Mutating a minibinder against an amidohydrolase

The target is an amidohydrolase from Bacteria candidate phyla, possibly a single domain of it: MIYLLINAVVHTHDDSLPIAQALAVRDGRIVEVGGSDEILWLREDDYEVIDLDGRTVVPVSGMLAPGKPANFNVLDGENTVEAWLEGVRRMVRP

The starting design is a helical minibinder of 76 residues: MLTATEQYERNARRVERLRHSRAARAVVRRIRRVMRELARAKEQSGGELLPTPENIALLEEVERLLDEAQRIADAA

Backbone model:
């Protein structure tokens, strides 16, 4: 399953690209990190596009870079609203 | 006369109309890679695609590939 998470503020913790706006996730791993419009061009019919509505994405540990596990939290302000562990999305109840 | 940004946007709409074609899938995938490069360049220039020789060449390549993808889709 391939997910394109767009329209976000992604804190990558990767010095070569510290802040991005989108991620592509495939089979529990990050495939691409970059701009929202750029990442949207990866879309095919069986991909799922998730608009994060300007929310912040932070890694659970390590960094968000191609080849790394898709382990991150989605924040709305200071509150975690989604947790992703090895590409498995879990909504966090308010 | 279309600007480079307007040509990019028109080409994006053409790609969207072809995205479901199984017959043209490989050509459409190639177009998407070039459009991704153009999107990156556009973002680096503050949201406008500069009409550099490189960007114009990429837009022309996209248009050639779109014509090919359309021929394949129409024949299927």
């Amino acid at each position: 399953m391939i997910y394109l998470l767009i329209n976000a503020v992604v804190h990558t913790h990767d010095d070569s690209l510290p802040i991005a706006q989108a991620l592509a996730v495939r089979d529990g791993r990050i495939v691409e990190v970059g701009g929202s419009d750029e990442i949207l061009w990866l879309r095919e019919d069986d991909y799922e596009v998730i608009d994060l509505d300007g929310r912040t994405v932070v890694p659970v540990s390590g960094m968000l870079a191609p080849g790394k596990p898709a382990n991150f939290n989605v924040l709305d302000g200071e509150n975690t609203v989604e947790a992703w562990l090895e590409g498995v999305r879990r909504m966090v109840r308010p | 006369m279309l600007t480079a940004t307007e040509q990019y946007e028109r080409n994006a709409r053409r790609v969207e109309r072809l995205r479901h074609s199984r017959a043209a899938r490989a050509v459409v995938r190639r177009i998407r890679r070039v459009m991704r490069e153009l999107a990156r360049a556009k973002e680096q220039s503050g949201g406008e695609l500069l009409p550099t020789p490189e960007n114009i060449a990429l837009l022309e390549e996209v248009e050639r590939l779109l014509d090919e993808a359309q021929r394949i889709a129409d024949a299927a």

The site on the target includes the helical residues Asp37, Glu38, Trp41 and Leu42, the loop from Arg43 to Asp45, and neighboring strands and loops. At the start, the binder's Tyr8, Ala12 and Val15 in helix 1 and Arg32, Met35 and Arg36 in helix 2 surround target Trp41. Further along helix 2, binder Ala39, Arg40 and Glu43 face the target's acidic pair, Asp37 and Glu38.

All structures here are computed, and calculation rather than experiment decides whether a mutation strengthens, weakens or maintains binding. Mutations always refer to the binder, and each step is compared with the current lead, initially the starting design.

What happens when helix 2 receives R29G and M35L?

Result: The modelled interaction gets weaker, and the starting design remains the lead. Leu35 lies against target Trp41 as methionine did, but Gly29 gives up the arginine's salt bridge to target Glu44. That loss, or glycine's tendency to loosen a helix, may outweigh the new contacts made by binder Arg32 and Glu43.

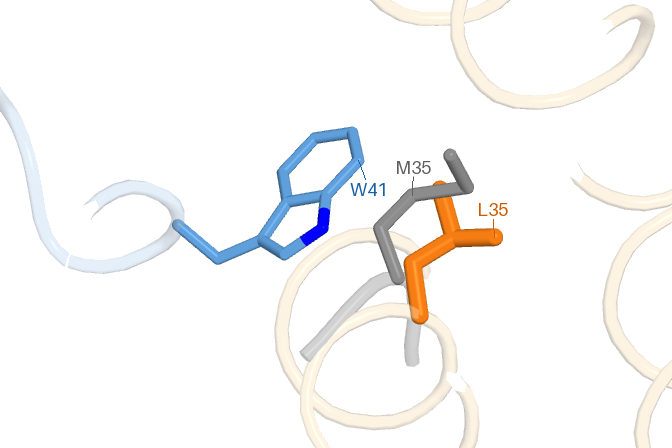
M35L beside target Trp41, with the old side chain in gray, the new one in orange and the target in blue. These views use one predicted model apiece and draw its polar contacts as dashes; the discussion ignores those that don't recur across predictions.

How does the binder fare with Y8Q in helix 1 and R29K and M35Y in helix 2?

Result: The set is strongly disfavored by the calculation and is dropped. No reliable pose emerges, so the new contacts are unknown. Binder Tyr8 and Met35 both touch target Trp41 in the lead, and reshaping these two sides of the ring together may spoil the fit.

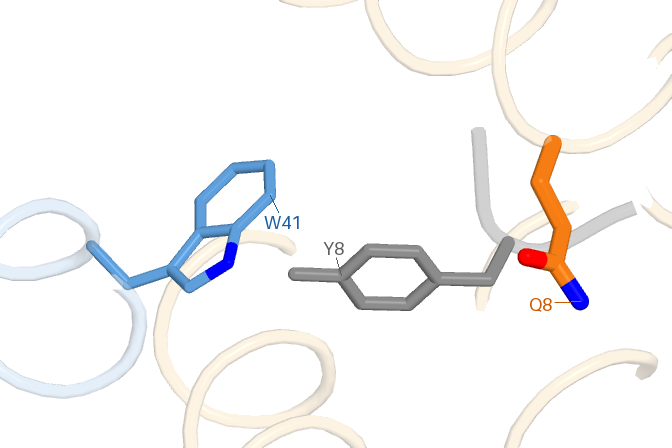
Y8Q near target Trp41, with the variant laid onto the earlier design's pose.

What follows from Y8L in helix 1 together with R32I in helix 2?

Result: Predicted binding is about the same, so the lead stands. Leu8 loses the tyrosine's hydrogen bond and packing with target Trp41. Ile32 still touches that ring but cannot hydrogen-bond to the backbone of target Arg43. Binder Arg19 takes up that bond and Glu16 pairs with the same target arginine, which may offset the losses.

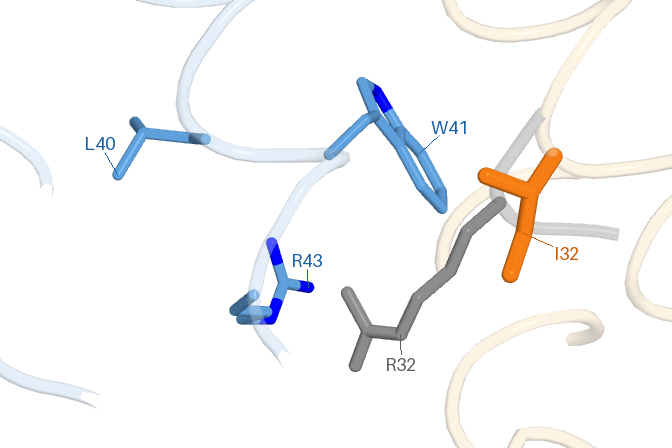
R32I with target Leu40, Trp41 and Arg43.

What is the effect of R19Y in helix 1 with R40K and E43D in helix 2?

Result: The calculation is essentially indifferent, and the mutations are not kept. Tyr19 trades a salt bridge with target Asp45 for a hydrogen bond and removes a positive charge near target Arg43. Lys40 preserves the salt bridge to target Glu38. Asp43 loses the backbone hydrogen bond to target Asp37 and still puts a negative charge near Glu38, so the overall chemistry changes little.

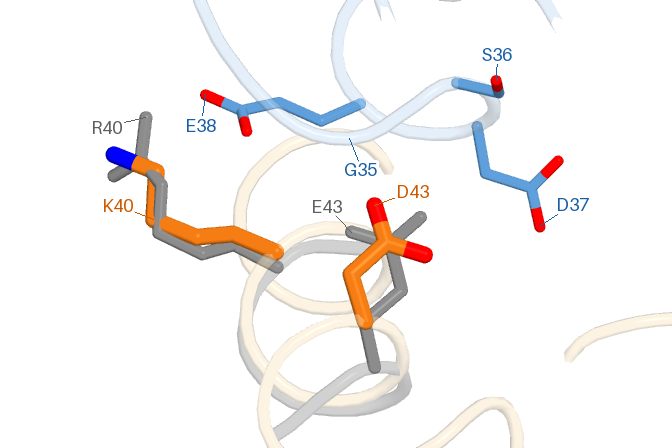
E43D and R40K beside target Gly35, Ser36, Asp37 and Glu38.

How do V15W in helix 1 and R29A and M35I in helix 2 affect the design?

Result: They are predicted to weaken binding greatly and are discarded. The complex cannot be placed with confidence. Binder Val15 and Met35 both border target Trp41, where a bulky tryptophan or a branched isoleucine might crowd the ring. Alanine also cannot replace binder Arg29 in pairing with target Glu44.

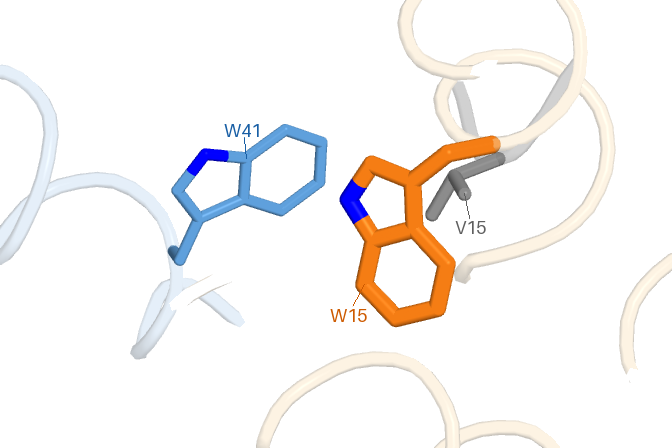
V15W near target Trp41, with the variant overlaid on the earlier design's pose.

What comes of A12G in helix 1 and H20E in the following loop?

Result: The modelled interaction holds roughly steady, and the lead is unchanged. Without alanine's methyl group, Gly12 only grazes target Trp41. Glu20 loses the histidine's hydrogen bond to target Asp45, and binder Arg32 releases the backbone of target Arg43. None of these contacts appears essential here.

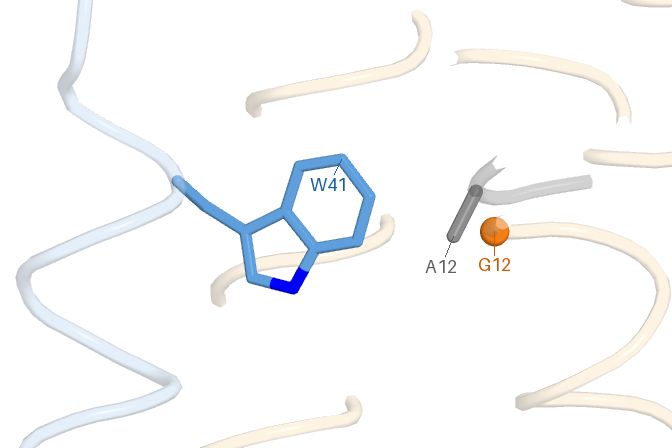
A12G next to target Trp41.

How does the calculation treat V15F and R17A in helix 1 with R32K in helix 2?

Result: This set is favored and becomes the current lead. Phe15 offers target Trp41 an aromatic ring in place of a small valine. Lys32 keeps the arginine's contacts with Trp41 and the target Arg43 backbone, and takes over the salt bridge to target Glu44 from binder Arg29. Binder position 17 has no lasting contact in either form. Phe15 and Lys32 are plausible contributors, though their effects cannot be separated.

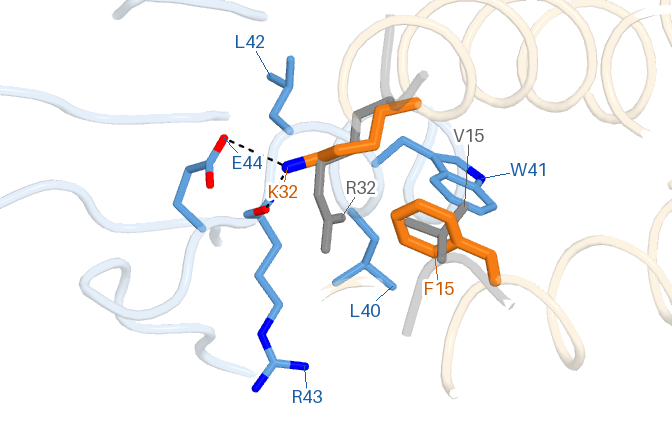
R32K and V15F with target Leu40, Trp41, Leu42, Arg43 and Glu44.

What do R19M in helix 1 and R40H in helix 2 do to this lead?

Result: The modelled interaction gets much weaker, and both are rejected. Met19 rests against target Arg43 but has no charge to pair with target Asp45. His40 reduces the salt bridge with target Glu38 to a hydrogen bond, while binder Glu43 loses its backbone hydrogen bonds. Removing two positive charges probably suits this acidic surface poorly.

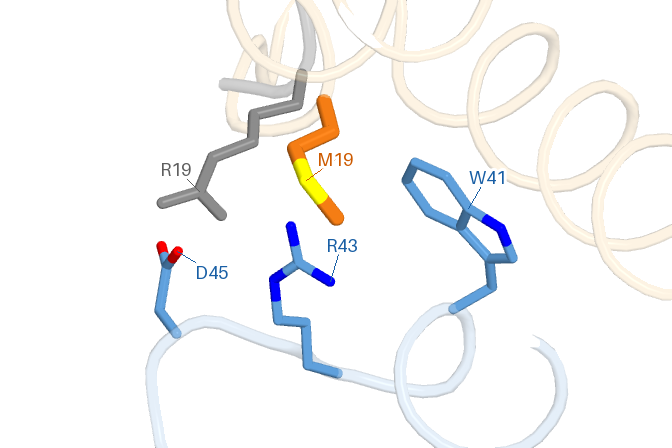
R19M with target Trp41, Arg43 and Asp45.

What if helix 2 takes K32R, A39L and E43P?

Result: The calculation disfavors them heavily and finds no trustworthy pose, so the lead stays. Arginine already fitted at binder position 32 in the starting design, making the others likelier causes. Leucine may be too large where binder Ala39 meets target Asp37 and Glu38, and proline lacks the backbone hydrogen that helps hold a helix together.

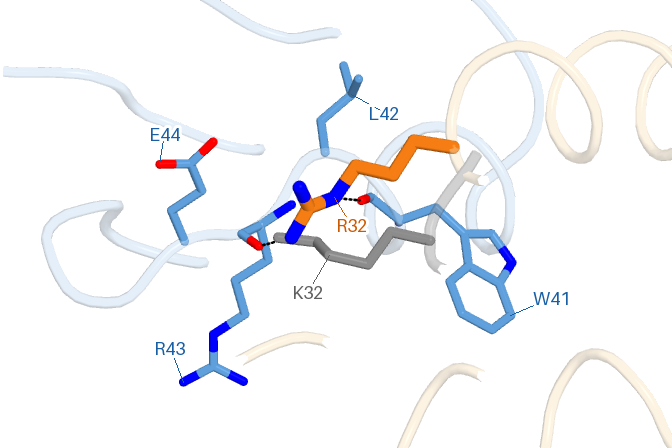
K32R with target Trp41, Leu42, Arg43 and Glu44.

What is the outcome of E43F in helix 2 paired with E63V in helix 3?

Result: The pair is predicted to strengthen binding greatly and becomes the current lead. Binder Glu43 hydrogen-bonded to the target backbone but held its charge close to the target's Asp37 and Glu38. Phe43 removes that repulsion and lies across target Leu17, Gln21, Gly34 and Gly35, where the glycines leave room for a flat ring. The gain comes even though binder Arg19 and His20 lose their bonds to target Asp45. Binder position 63 stays off the interface, so E43F is the likelier cause, although it is not tested alone.

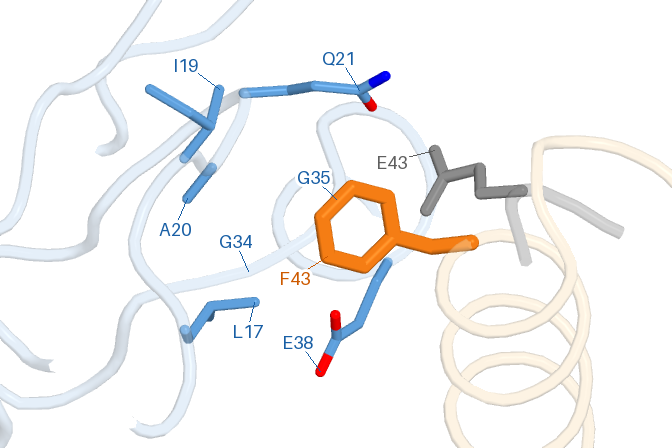
E43F with target Leu17, Ile19, Ala20, Gln21, Gly34, Gly35 and Glu38.

How do R36N, K42E and F43M, all in helix 2, compare with the current lead?

Result: Predicted binding falls sharply, and none is retained. No dependable pose is found, but the lead suggests what is at stake. Binder Arg36 forms salt bridges with target Glu32 and Glu38, which neutral asparagine cannot do. Binder Lys42 pairs with target Asp37, which glutamate would repel, and methionine lacks the flat face of binder Phe43.

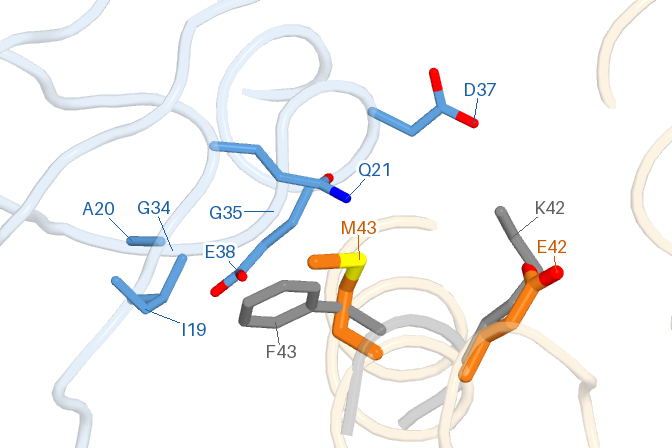
F43M and K42E near target Gln21, Gly34, Gly35, Asp37 and Glu38, with the variant laid onto the earlier design's pose.

What happens with Y8W in helix 1, H20Y in the loop and F43Q in helix 2?

Result: These are strongly disfavored by the calculation and set aside, with the binder's placement left uncertain. Glutamine probably covers the target's glycine patch less well than binder Phe43. Tryptophan may also disturb the spot where binder Tyr8 hydrogen-bonds to target Trp41, whereas binder His20 has only a marginal contact with target Asp45 to lose.

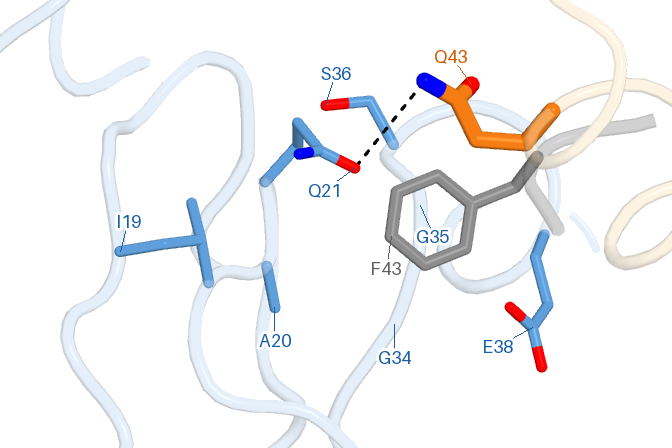
F43Q with target Ile19, Ala20, Gln21, Gly34, Gly35, Ser36 and Glu38.

How does helix 2 respond to A39R and R40L?

Result: The modelled interaction gets far weaker, so the lead is kept. There is no convincing pose to inspect. Arginine might seem to suit target Asp37 and Glu38, but binder Ala39 sits directly against them and may leave little space. Leucine also cannot reproduce binder Arg40's salt bridge to Glu38.

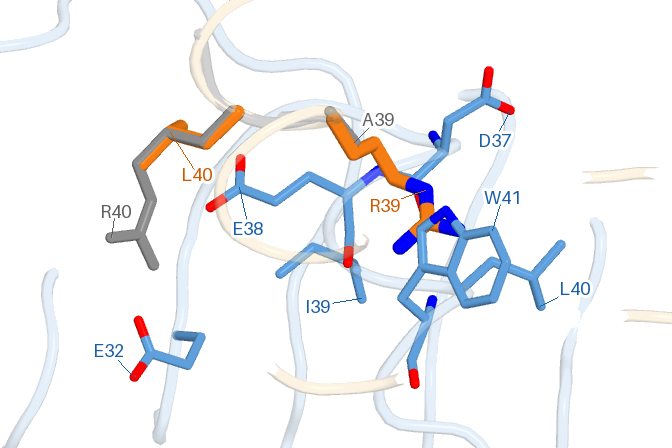
A39R and R40L near target Glu32, Asp37, Glu38 and Trp41, with the variant overlaid on the earlier design's pose.

What do A12F and R19W in helix 1 bring?

Result: They are predicted to weaken binding and are not carried forward. Phe12 touches target Trp41 as alanine did. Trp19 lies against target Arg43 and Glu44, removing a like-charge pairing with Arg43, and binder Tyr8 gains a hydrogen bond to target Asp37. These contacts look reasonable and do not explain the decline.

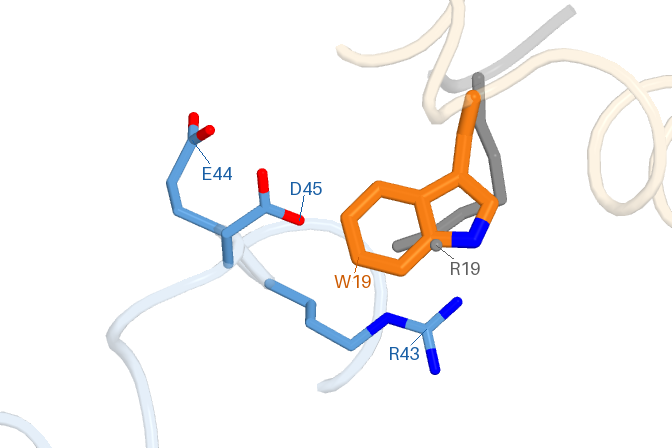
R19W with target Arg43, Glu44 and Asp45.

What is the effect of E16Q and R19A in helix 1 with K32A in helix 2?

Result: The calculation disfavors the set by a wide margin, and the lead holds. Gln16 loses the glutamate's salt bridge to target Arg43, and Ala19 makes no lasting contact. Ala32 still touches target Trp41 but gives up both the Arg43 backbone bond and the salt bridge to target Glu44. The binder lets go of this target loop, which a new salt bridge from binder Arg40 to target Glu32 apparently cannot offset.

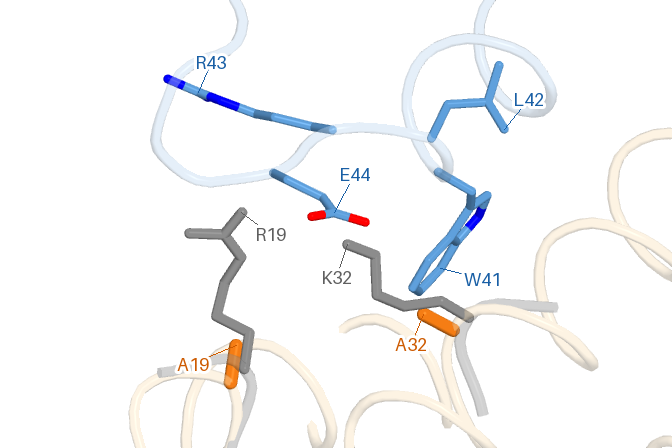
K32A and R19A with target Trp41, Leu42, Arg43 and Glu44.

How does the design fare with A12D and E16D in helix 1 and R36V in helix 2?

Result: The modelled interaction weakens severely, and the mutations are dropped. Asp12 brings a charge near target Trp41 and scarcely contacts it, while the shorter Asp16 no longer reaches target Arg43. Val36 still meets Trp41 but loses the arginine's salt bridges to target Glu32 and Glu38 and its packing on target Leu42. Binder Arg40 again picks up Glu32, seemingly too little to compensate.

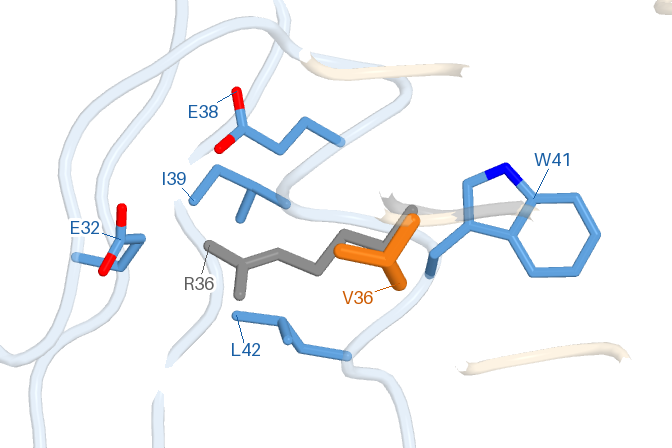
R36V with target Glu32, Glu38, Ile39, Trp41 and Leu42.

What follows from R36K and A39K in helix 2?

Result: The pair is predicted to weaken binding greatly, gives no reliable pose and is rejected. Lysine keeps the charge of binder Arg36 but lacks the broad guanidinium group that spans target Glu32 and Glu38. Replacing binder Ala39 with lysine may also crowd target Asp37 and Glu38. Either could be responsible.

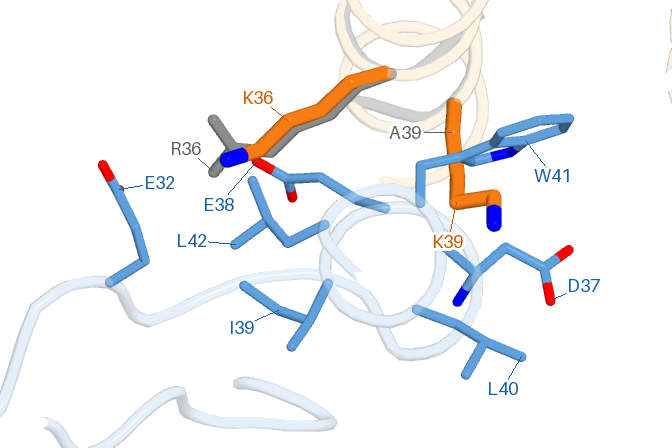
R36K and A39K near target Glu32, Asp37, Glu38, Trp41 and Leu42, with the variant laid onto the earlier design's pose.

The best design overall carries V15F, R17A, R32K, E43F and E63V. It has a confidently modelled interface and is predicted to bind far more strongly than the start: MLTATEQYERNARRFEALRHSRAARAVVRRIKRVMRELARAKFQSGGELLPTPENIALLEEVVRLLDEAQRIADAA

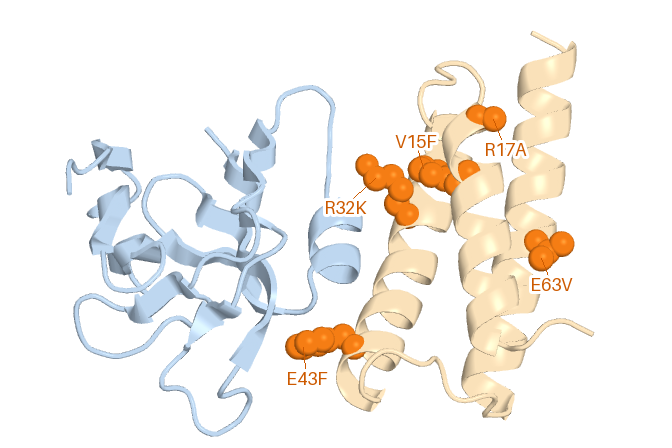
The final complex, with the target in pale blue, the binder in pale orange and the side chains that differ from the start as orange spheres.

Because the mutations come in groups, the preferences at individual positions are inferences. The predictions favor enclosing target Trp41 with binder Ala12, Phe15, Met35 and the long side chains of Lys32 and Arg36, while Tyr8 adds a hydrogen bond that seems dispensable. They also favor a flat aromatic ring at binder position 43, covering the target's Gly34 and Gly35 beside Leu17 and Gln21.

Around that packing, the predictions favor matched charges: binder Arg36 for target Glu32 and Glu38, arginine or lysine at binder position 40 for Glu38, and binder Lys42 for target Asp37. Binder Glu16 and Lys32 hold the target's Arg43 and Glu44, while bonds to target Asp45 appear optional.

By the same predictions, it is best to avoid an acid at binder position 43 or the loss of its ring, any replacement of binder Arg36, and the removal of several salt bridges at once. Binder position 39 seems to need a small side chain, since every variant that enlarges it loses a reliable pose, even when the added charge complements the target.